Mutating a nanobody against ribosomal protein uS10

The target was bacterial uS10, a protein of the small ribosomal subunit. Its site combined a helical face with neighboring strands and loops, offering hydrophobic side chains, exposed backbone and several polar residues.

Target sequence: MATQKIRIRLKAYDSKLLDQSAGEIVETAKRTGAKVAGPIPLPTRINKFTVLRSPHVDKKSREQFEIRTHKRLLDILEPTQQTLDALMKLDLSAGVDVEIKS

Starting nanobody (VHH): DVQLVESGGGSVQAGGSLRLSCAASGKTSSLLWMGWFRQAPGKEREGVAAGLTVIDRTYYADSVKGRFTVSLDNAENTVYLQMNSLKPEDTALYYCAAGGIGSSFNSPSKRNIYWGQGTQVTVSS

Here is the predicted structure of the unmutated complex.
């Protein structure tokens, strides 16, 4: 049995989509015989920016927006070959960004 | 997000050998597999060989088993294809490919698969 750990970091602008995708990965890993730690939330990244509504500089036309990047971390412990094959076949939403470390 | 650059293609006589290389750059931490596809004139693109980035597991098309060897260098984010005992039927444009969670190397897919530009391999009788 492999002693490896796969660390997966998920990011998305939509926290519901993020949690759905994390759950699909967790379920797939467990169904194929791997153990899972997490998912745990990581600090949300908040980016703020100001948009002028007019091409002219106008104090009253300014708006401020936030973009929030939600993050989750999970570890797949002792992944099987079937685990990795199944992960490749998952249908994750295009709005979820995934990083993998081993 | 991921750029793939192939090298090593060329012309060789039947029975000869070639080694292809493909270096990945960019967001390579998202990759779960790297591998090779090929497309001969008038045929559909087919999978040739692939390896997983996280454990030592490889996959081969039946037509190349025993002759081709795929290997990964995770430190260099590079996949290699050693092609031995080449046949004229191996003549094709060879593409490097890579994908992450939610991709499949068994068939071409535009979703979550990154492709290189291709390198020509020609095997003469």
């Amino acid at each position: 049995m492999a002693t490896q750990k796969i660390r997966i970091r998920l990011k998305a602008y939509d926290s519901k989509l993020l949690d759905q995708s994390a759950g699909e990965i967790v379920e797939t890993a467990k169904r194929t015989g791997a153990k899972v730690a997490g998912p745990i939330p990581l600090p949300t990244r908040i980016n703020k920016f100001t948009v002028l509504r007019s091409p002219h500089v106008d104090k009253k036309s300014r708006e401020q927006f936030e973009i929030r990047t939600h993050k989750r971390l999970l570890d797949i412990l002792e992944p099987t070959q079937q685990t990795l094959d199944a992960l490749m076949k998952l249908d994750l939403s295009a709005g979820v960004d995934v990083e993998i470390k081993s | 997000d991921v750029q793939l650059v192939e090298s090593g293609g060329g012309s060789v006589q039947a029975g000869g050998s070639l080694r292809l290389s493909c270096a990945a750059s960019g967001k390579t931490s998202s990759l779960l597999w790297m591998g090779w596809f090929r497309q001969a004139p008038g045929k559909e693109r087919e999978g040739v060989a692939a390896g997983l980035t996280v454990i030592d597991r490889t996959y081969y098309a039946d037509s190349v088993k025993g002759r081709f060897t795929v290997s990964l260098d995770n430190a260099e984010n590079t996949v290699y294809l050693q092609m031995n005992s080449l046949k004229p039927e191996d003549t094709a444009l060879y593409y490097c490919a890579a994908g992450g969670i939610g991709s499949s190397f068994n068939s071409p897919s535009k979703r979550n698969i990154y492709w290189g530009q291709g390198t020509q391999v020609t095997v003469s009788s």

Residues are numbered sequentially along each chain, without an antibody numbering scheme. All structures here were modeled, and the effects on binding are computed estimates that no experiment has tested. Each variant was built on and compared with the best design so far, the incumbent. Mutations always refer to the nanobody.

Ser104→Phe, in CDR3, was predicted to leave binding about the same. Serine had only grazed the target's Met88, whereas phenylalanine lay against both Met88 and Lys89. The ring found extra surface without a clear benefit, so the starting design remained the incumbent.

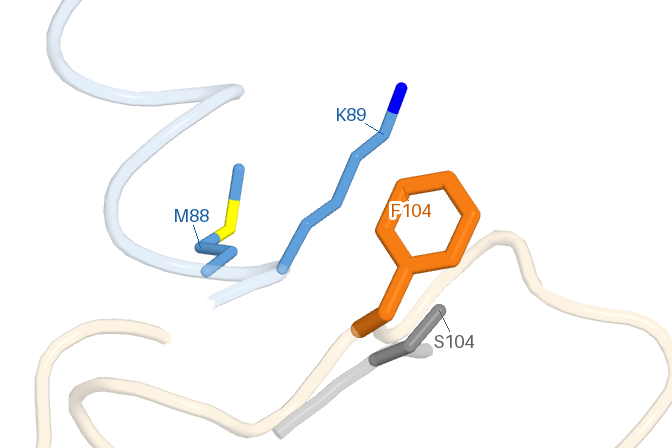
Ser104→Phe beside target Met88 and Lys89, with the old side chain gray, the new one orange and target residues blue. Dashes in these pictures mark polar contacts in a single prediction; the description keeps to bonds found in a majority of the models.

The CDR3 pair Phe105→Leu/Arg111→Glu was computed to be unfavorable and was dropped. Phe105 had made no consistent target contact, while Arg111 had hydrogen-bonded to the backbone of target Leu92. The variant could not be placed reliably on the target. Glutamate cannot donate that bond and might be repelled by the target's nearby Asp91, but the two mutations were not separated.

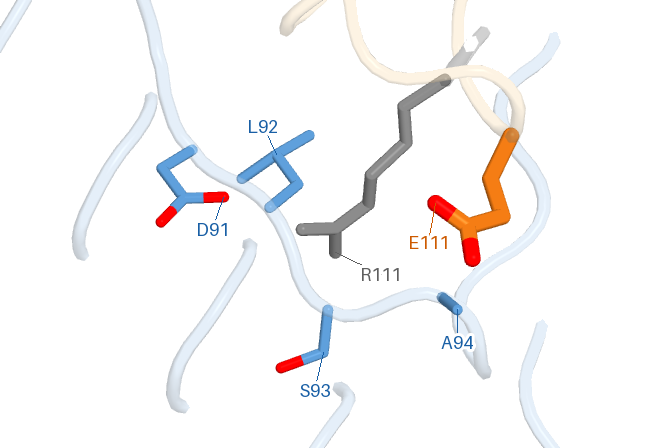
Arg111→Glu with target Asp91, Leu92, Ser93 and Ala94.

With Arg57→Tyr/Phe105→Pro, the nanobody was predicted to bind more tightly, and this became the incumbent. In CDR2, tyrosine kept arginine's packing against target Gln81 but lost the hydrogen bond to it. Pro105 brushed target Met88, where phenylalanine had had no steady partner. These contacts hardly explain the gain. Proline may have helped by restricting the CDR3 backbone, although it was not tested alone.

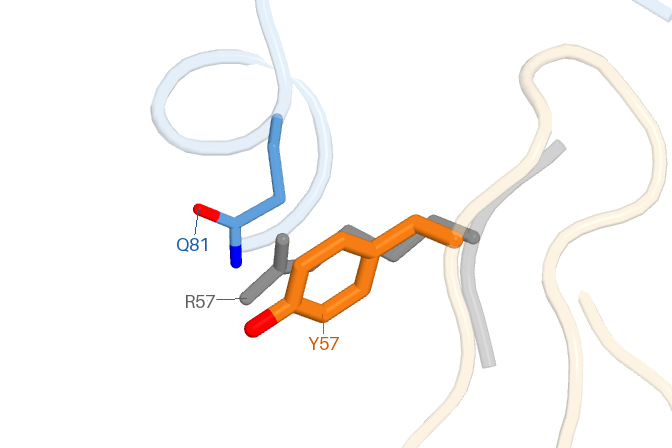
Arg57→Tyr next to target Gln81.

Ser30→Phe/Asp56→Tyr made no appreciable difference to predicted binding and was not kept. In CDR1, Ser30 had lightly touched target Val98 and Ile100, and the ring now lay along Asp97, Val98 and Glu99. Position 56 in CDR2 traded a glancing contact with target Met1 for one with Gln4. Elsewhere, the nanobody's Ile55 shifted from Gln81 to Gln4 and Pro105 settled against Met88, while Trp33 lost Met88 and Val54 lost Leu84. The gains and losses may have canceled.

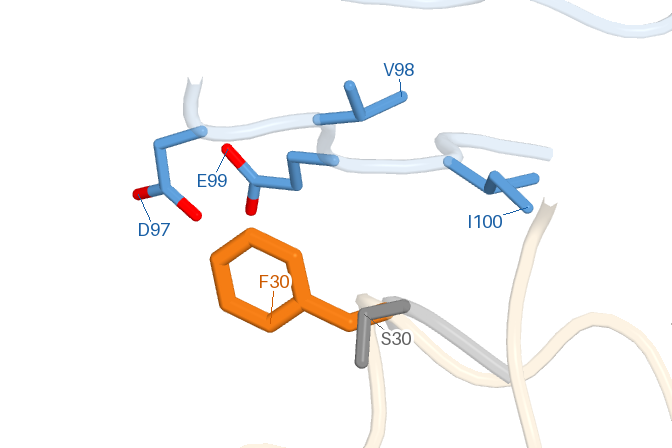
Ser30→Phe along target Asp97, Val98, Glu99 and Ile100.

Arg111→Leu was computed to be roughly neutral. In the incumbent, Arg111 formed a salt bridge with target Asp91, whereas leucine had no lasting contact with the target. The bridge apparently contributed little, as often happens when charged groups can be solvated by water instead.

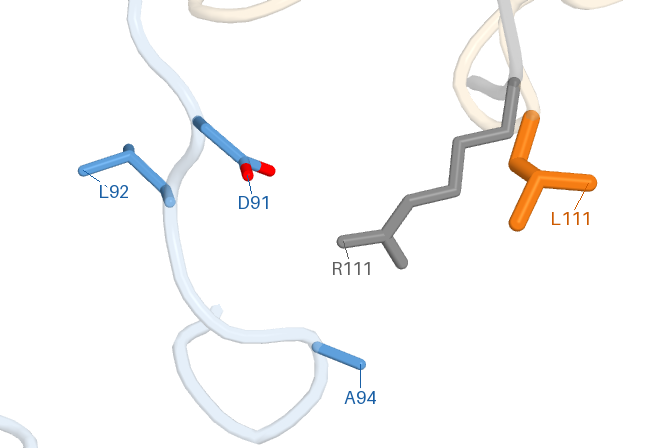
Arg111→Leu near target Asp91, Leu92 and Ala94.

For Arg111→Gln, the prediction was likewise unchanged. Glutamine also gave up the Asp91 bridge and found no stable partner. Both a hydrophobic and a neutral polar residue were thus tolerated, which suggested that the positive charge was dispensable. The incumbent kept its arginine.

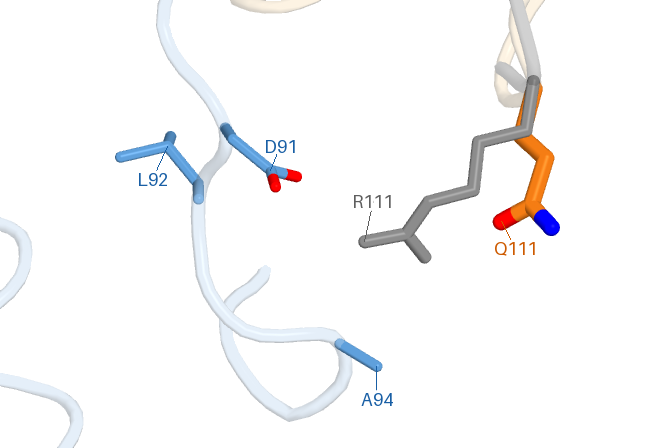
Arg111→Gln near target Asp91, Leu92 and Ala94.

Tyr57→His was predicted neither to stabilize nor to destabilize the complex noticeably, so tyrosine stayed. Histidine preserved the packing against target Gln81 and added a hydrogen bond to it. The nanobody's Arg111 also regained its bond to the Leu92 backbone, while its Lys27 came close to the like-charged target Lys11. A bond to Gln81 was not enough to improve this variant.

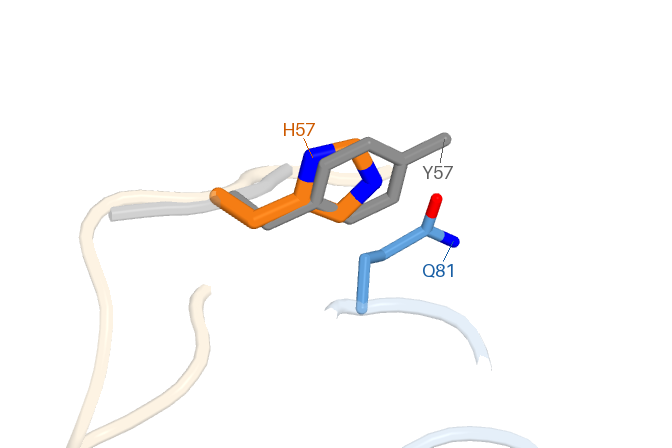
Tyr57→His next to target Gln81.

Gly102→Phe, in CDR3, was predicted to destabilize the complex severely and was discarded. Glycine had formed a backbone-to-backbone hydrogen bond with target Leu87, and the variant yielded no trustworthy binding pose. Such a bond brings the two chains close together, probably leaving too little room for a ring. The loop may also have needed backbone angles that glycine adopts most easily.

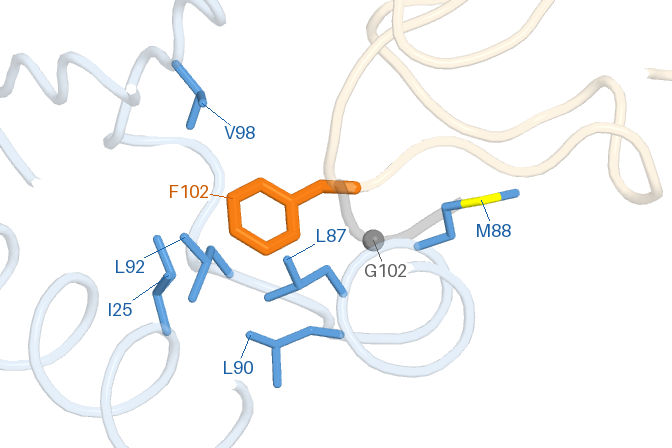
Gly102→Phe among target Ile25, Leu87, Met88, Leu90, Leu92 and Val98.

Ile55→Leu, in CDR2, was computed to be favorable and was carried forward. Isoleucine had rested against target Gln81 and Leu84, while leucine kept Leu84 and reached Thr80 instead of Gln81. The nanobody's Ser29 also gained contact with Glu99, and Pro105 with Met88. Leucine branches one carbon farther from the backbone, which may have let it sit more comfortably against the helix.

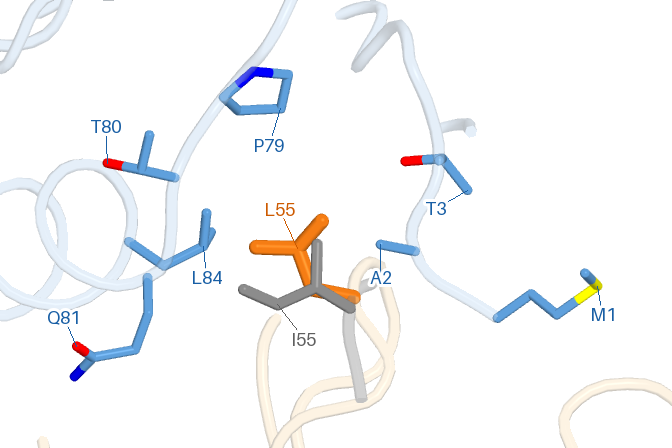
Ile55→Leu with target Pro79, Thr80, Gln81, Leu84 and the N-terminal residues.

Tyr57→Arg restored the original residue and was predicted to bind more tightly, making it the new incumbent. Tyrosine had simply leaned on target Gln81, whereas arginine hydrogen-bonded to it and laid its chain against Leu84. The nanobody's Tyr59 switched its hydrogen bond from Asp85 to Gln81, and Val54 lost contact with Leu84. Arginine's combination of reach and a polar tip may explain why it did what histidine had not. The result also hinted that Pro105 had driven the earlier paired gain, though position 55 had changed since then.

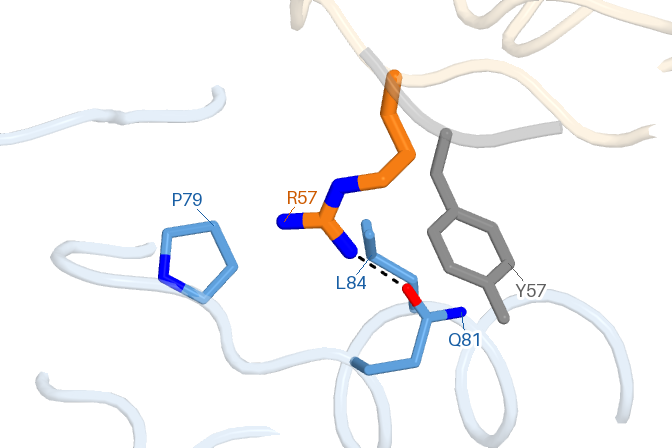
Tyr57→Arg with target Pro79, Gln81 and Leu84.

Ser29→Asn, in CDR1, had essentially no computed effect and was not adopted. Both residues touched target Glu99 and made a backbone-to-backbone hydrogen bond with Ile100. Since that bond uses only main-chain atoms, either small polar residue could plausibly support it.

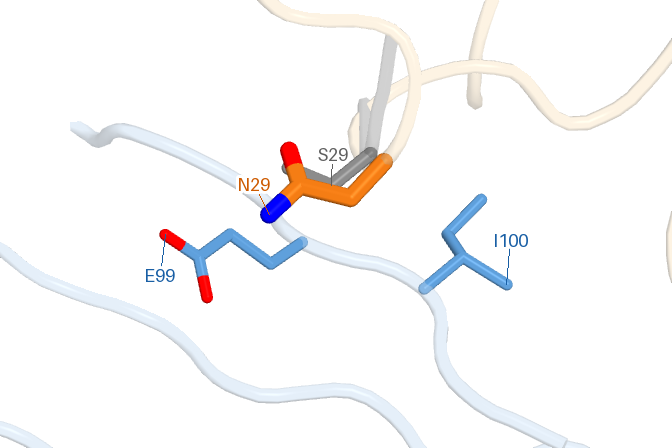
Ser29→Asn beside target Glu99 and Ile100.

The variant Leu55→Gly/Gly102→Leu was predicted to bind far more weakly and was rejected. In the incumbent, Leu55 contacted target Gln4 and Leu84, and Gly102 held the backbone bond to Leu87. No dependable pose emerged after the change. It removed hydrophobic packing at one position and added bulk where phenylalanine had already been costly, so either mutation or both could have been responsible.

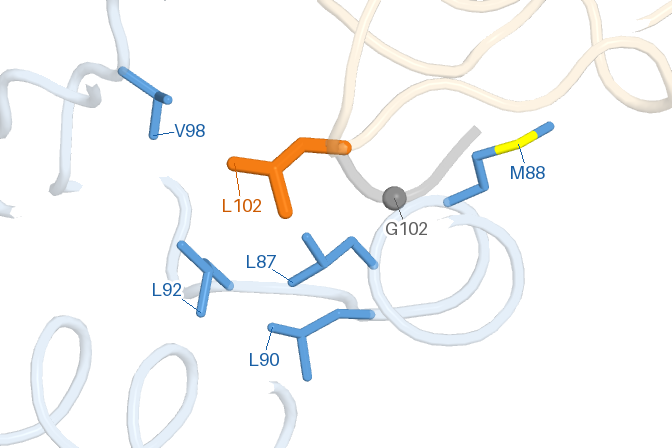
Gly102→Leu among target Leu87, Met88, Leu90, Leu92 and Val98.

Arg57→Val/Ser104→Phe was computed to be unfavorable, leaving the incumbent in place. Valine touched target Gln81 but lost arginine's hydrogen bond and its Leu84 contact. Position 104, where serine now lay against target Met88, made a backbone hydrogen bond to that residue instead. The nanobody's Trp33 and Leu52 gained contact with Met88 and Val54 with Leu84, while Tyr59 and Pro105 lost Met88 and Ile101 lost Leu90. Because Phe104 alone had been neutral in the starting design, valine was the likelier cause, though this was not isolated.

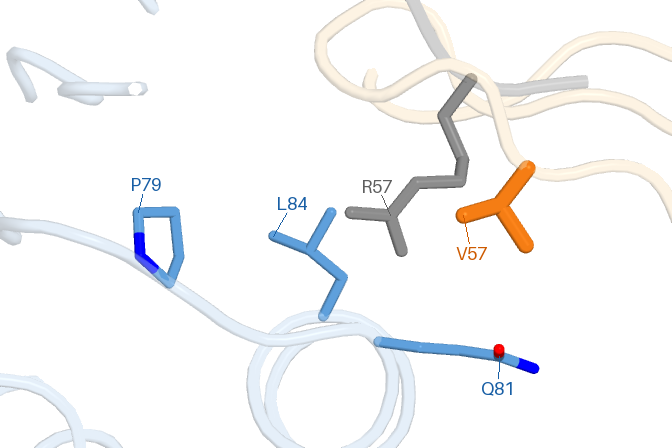
Arg57→Val with target Pro79, Gln81 and Leu84.

Ile101→Leu/Ser107→Thr, both in CDR3, was predicted to stabilize the complex and became the incumbent. Ile101 had contacted target Leu90, Leu92 and Ile100. Leucine kept the latter two, gave up Leu90 and reached Ile25, Leu87 and Val98, apparently sitting deeper in this hydrophobic pocket. Neither residue at 107 engaged the target consistently. The contacts pointed to Leu101, although an indirect contribution from threonine could not be excluded.

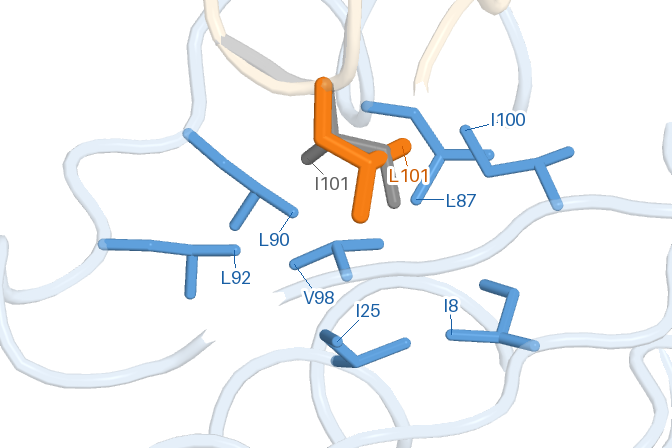
Ile101→Leu among target Ile8, Ile25, Leu87, Leu90, Leu92, Val98 and Ile100.

Tyr59→His/Gly102→Ala was computed to be strongly unfavorable and was set aside. In CDR2, Tyr59 had hydrogen-bonded to target Gln81 and rested against Met88, and histidine maintained neither contact. Ala102 retained the backbone bond to target Leu87 and added contact with Leu90, while the nanobody's Arg57 gained a bond to Gln4. Losing tyrosine could account for the drop, but even a methyl group at 102 might have strained the loop.

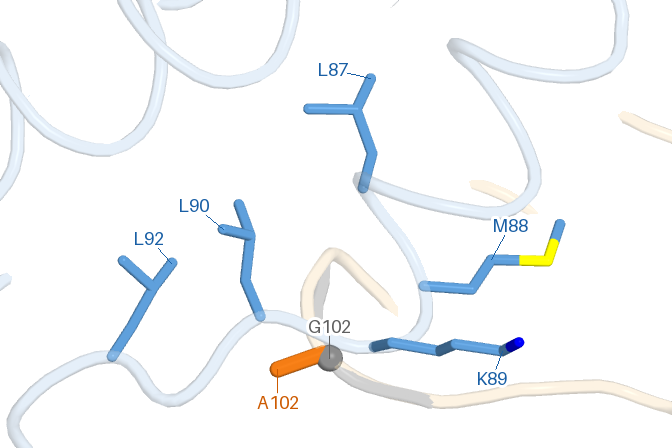
Gly102→Ala with target Leu87, Met88, Lys89, Leu90 and Leu92.

Predicted binding hardly moved with Lys27→Arg/Leu31→Phe in CDR1, and the incumbent stood. Arginine preserved lysine's salt bridge with target Asp97 and added a hydrogen bond to the Val98 backbone. Phenylalanine, like leucine, only skimmed target Ile100. The extra bond and larger side chain brought no evident return.

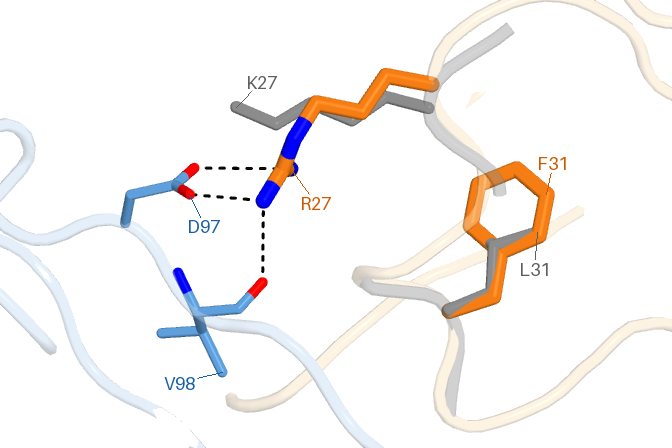
Lys27→Arg and Leu31→Phe, with target Asp97 and Val98.

Leu101→Gln was predicted to bind much more weakly and was not retained. Leucine had nestled among target Ile25, Leu87, Leu92, Val98 and Ile100, whereas the glutamine variant had no convincing bound arrangement. Glutamine is similar in size, so the likely problem was burying an amide among side chains that cannot hydrogen-bond to it.

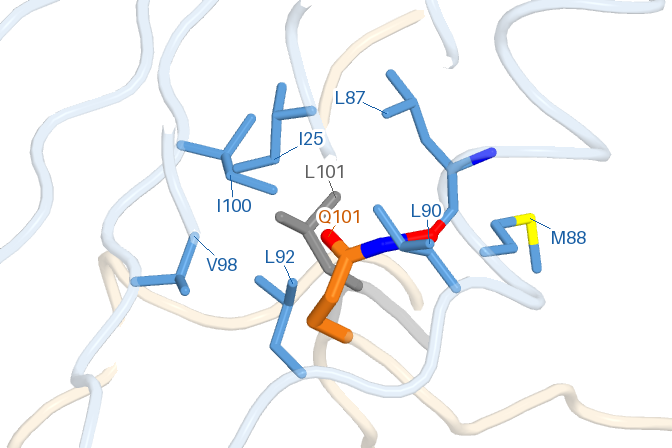
Leu101→Gln among target Ile25, Leu87, Met88, Leu90, Leu92, Val98 and Ile100.

The best design overall carried Ile55→Leu/Ile101→Leu/Phe105→Pro/Ser107→Thr, with position 57 back at arginine. It was predicted to bind far more tightly than the starting nanobody, and its interface was modeled with confidence.

Final sequence: DVQLVESGGGSVQAGGSLRLSCAASGKTSSLLWMGWFRQAPGKEREGVAAGLTVLDRTYYADSVKGRFTVSLDNAENTVYLQMNSLKPEDTALYYCAAGGLGSSPNTPSKRNIYWGQGTQVTVSS

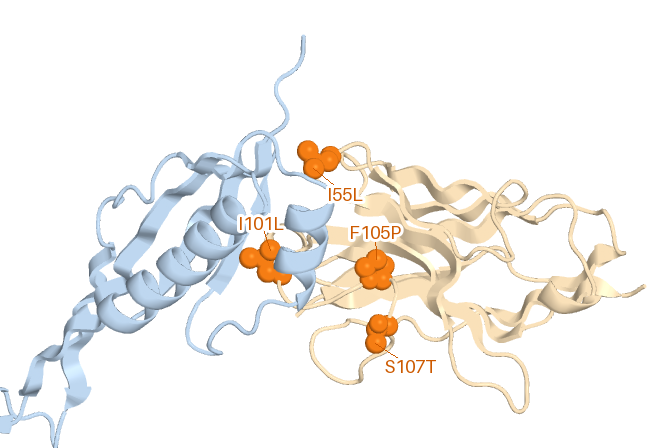
The final complex, with the target pale blue, the nanobody pale orange and side chains that differ from the start as orange spheres.

Taken together, the predictions favored an aliphatic residue, best leucine, at nanobody position 101, in the pocket formed by target Ile25, Leu87, Leu92, Val98 and Ile100. Beside it they favored glycine at 102, which with Ser103 bonded to the backbone of target Leu87 and Met88. Pro105 accompanied a gain and joined Leu32 and Ser104 around Met88. In CDR2 they favored Leu55 against target Leu84, with Arg57 and Tyr59 each combining a bond to Gln81 with hydrophobic packing. CDR1 held the target's strand through a small polar residue at 29 and a positive one at 27, facing Asp97. The changes to avoid were a polar residue at 101 and bulk at 102, and, less certainly, shorter side chains at 55, 57 or 59 and an acid at 111. Extra aromatic surface at 30, 31, 56 or 104 offered no predicted advantage.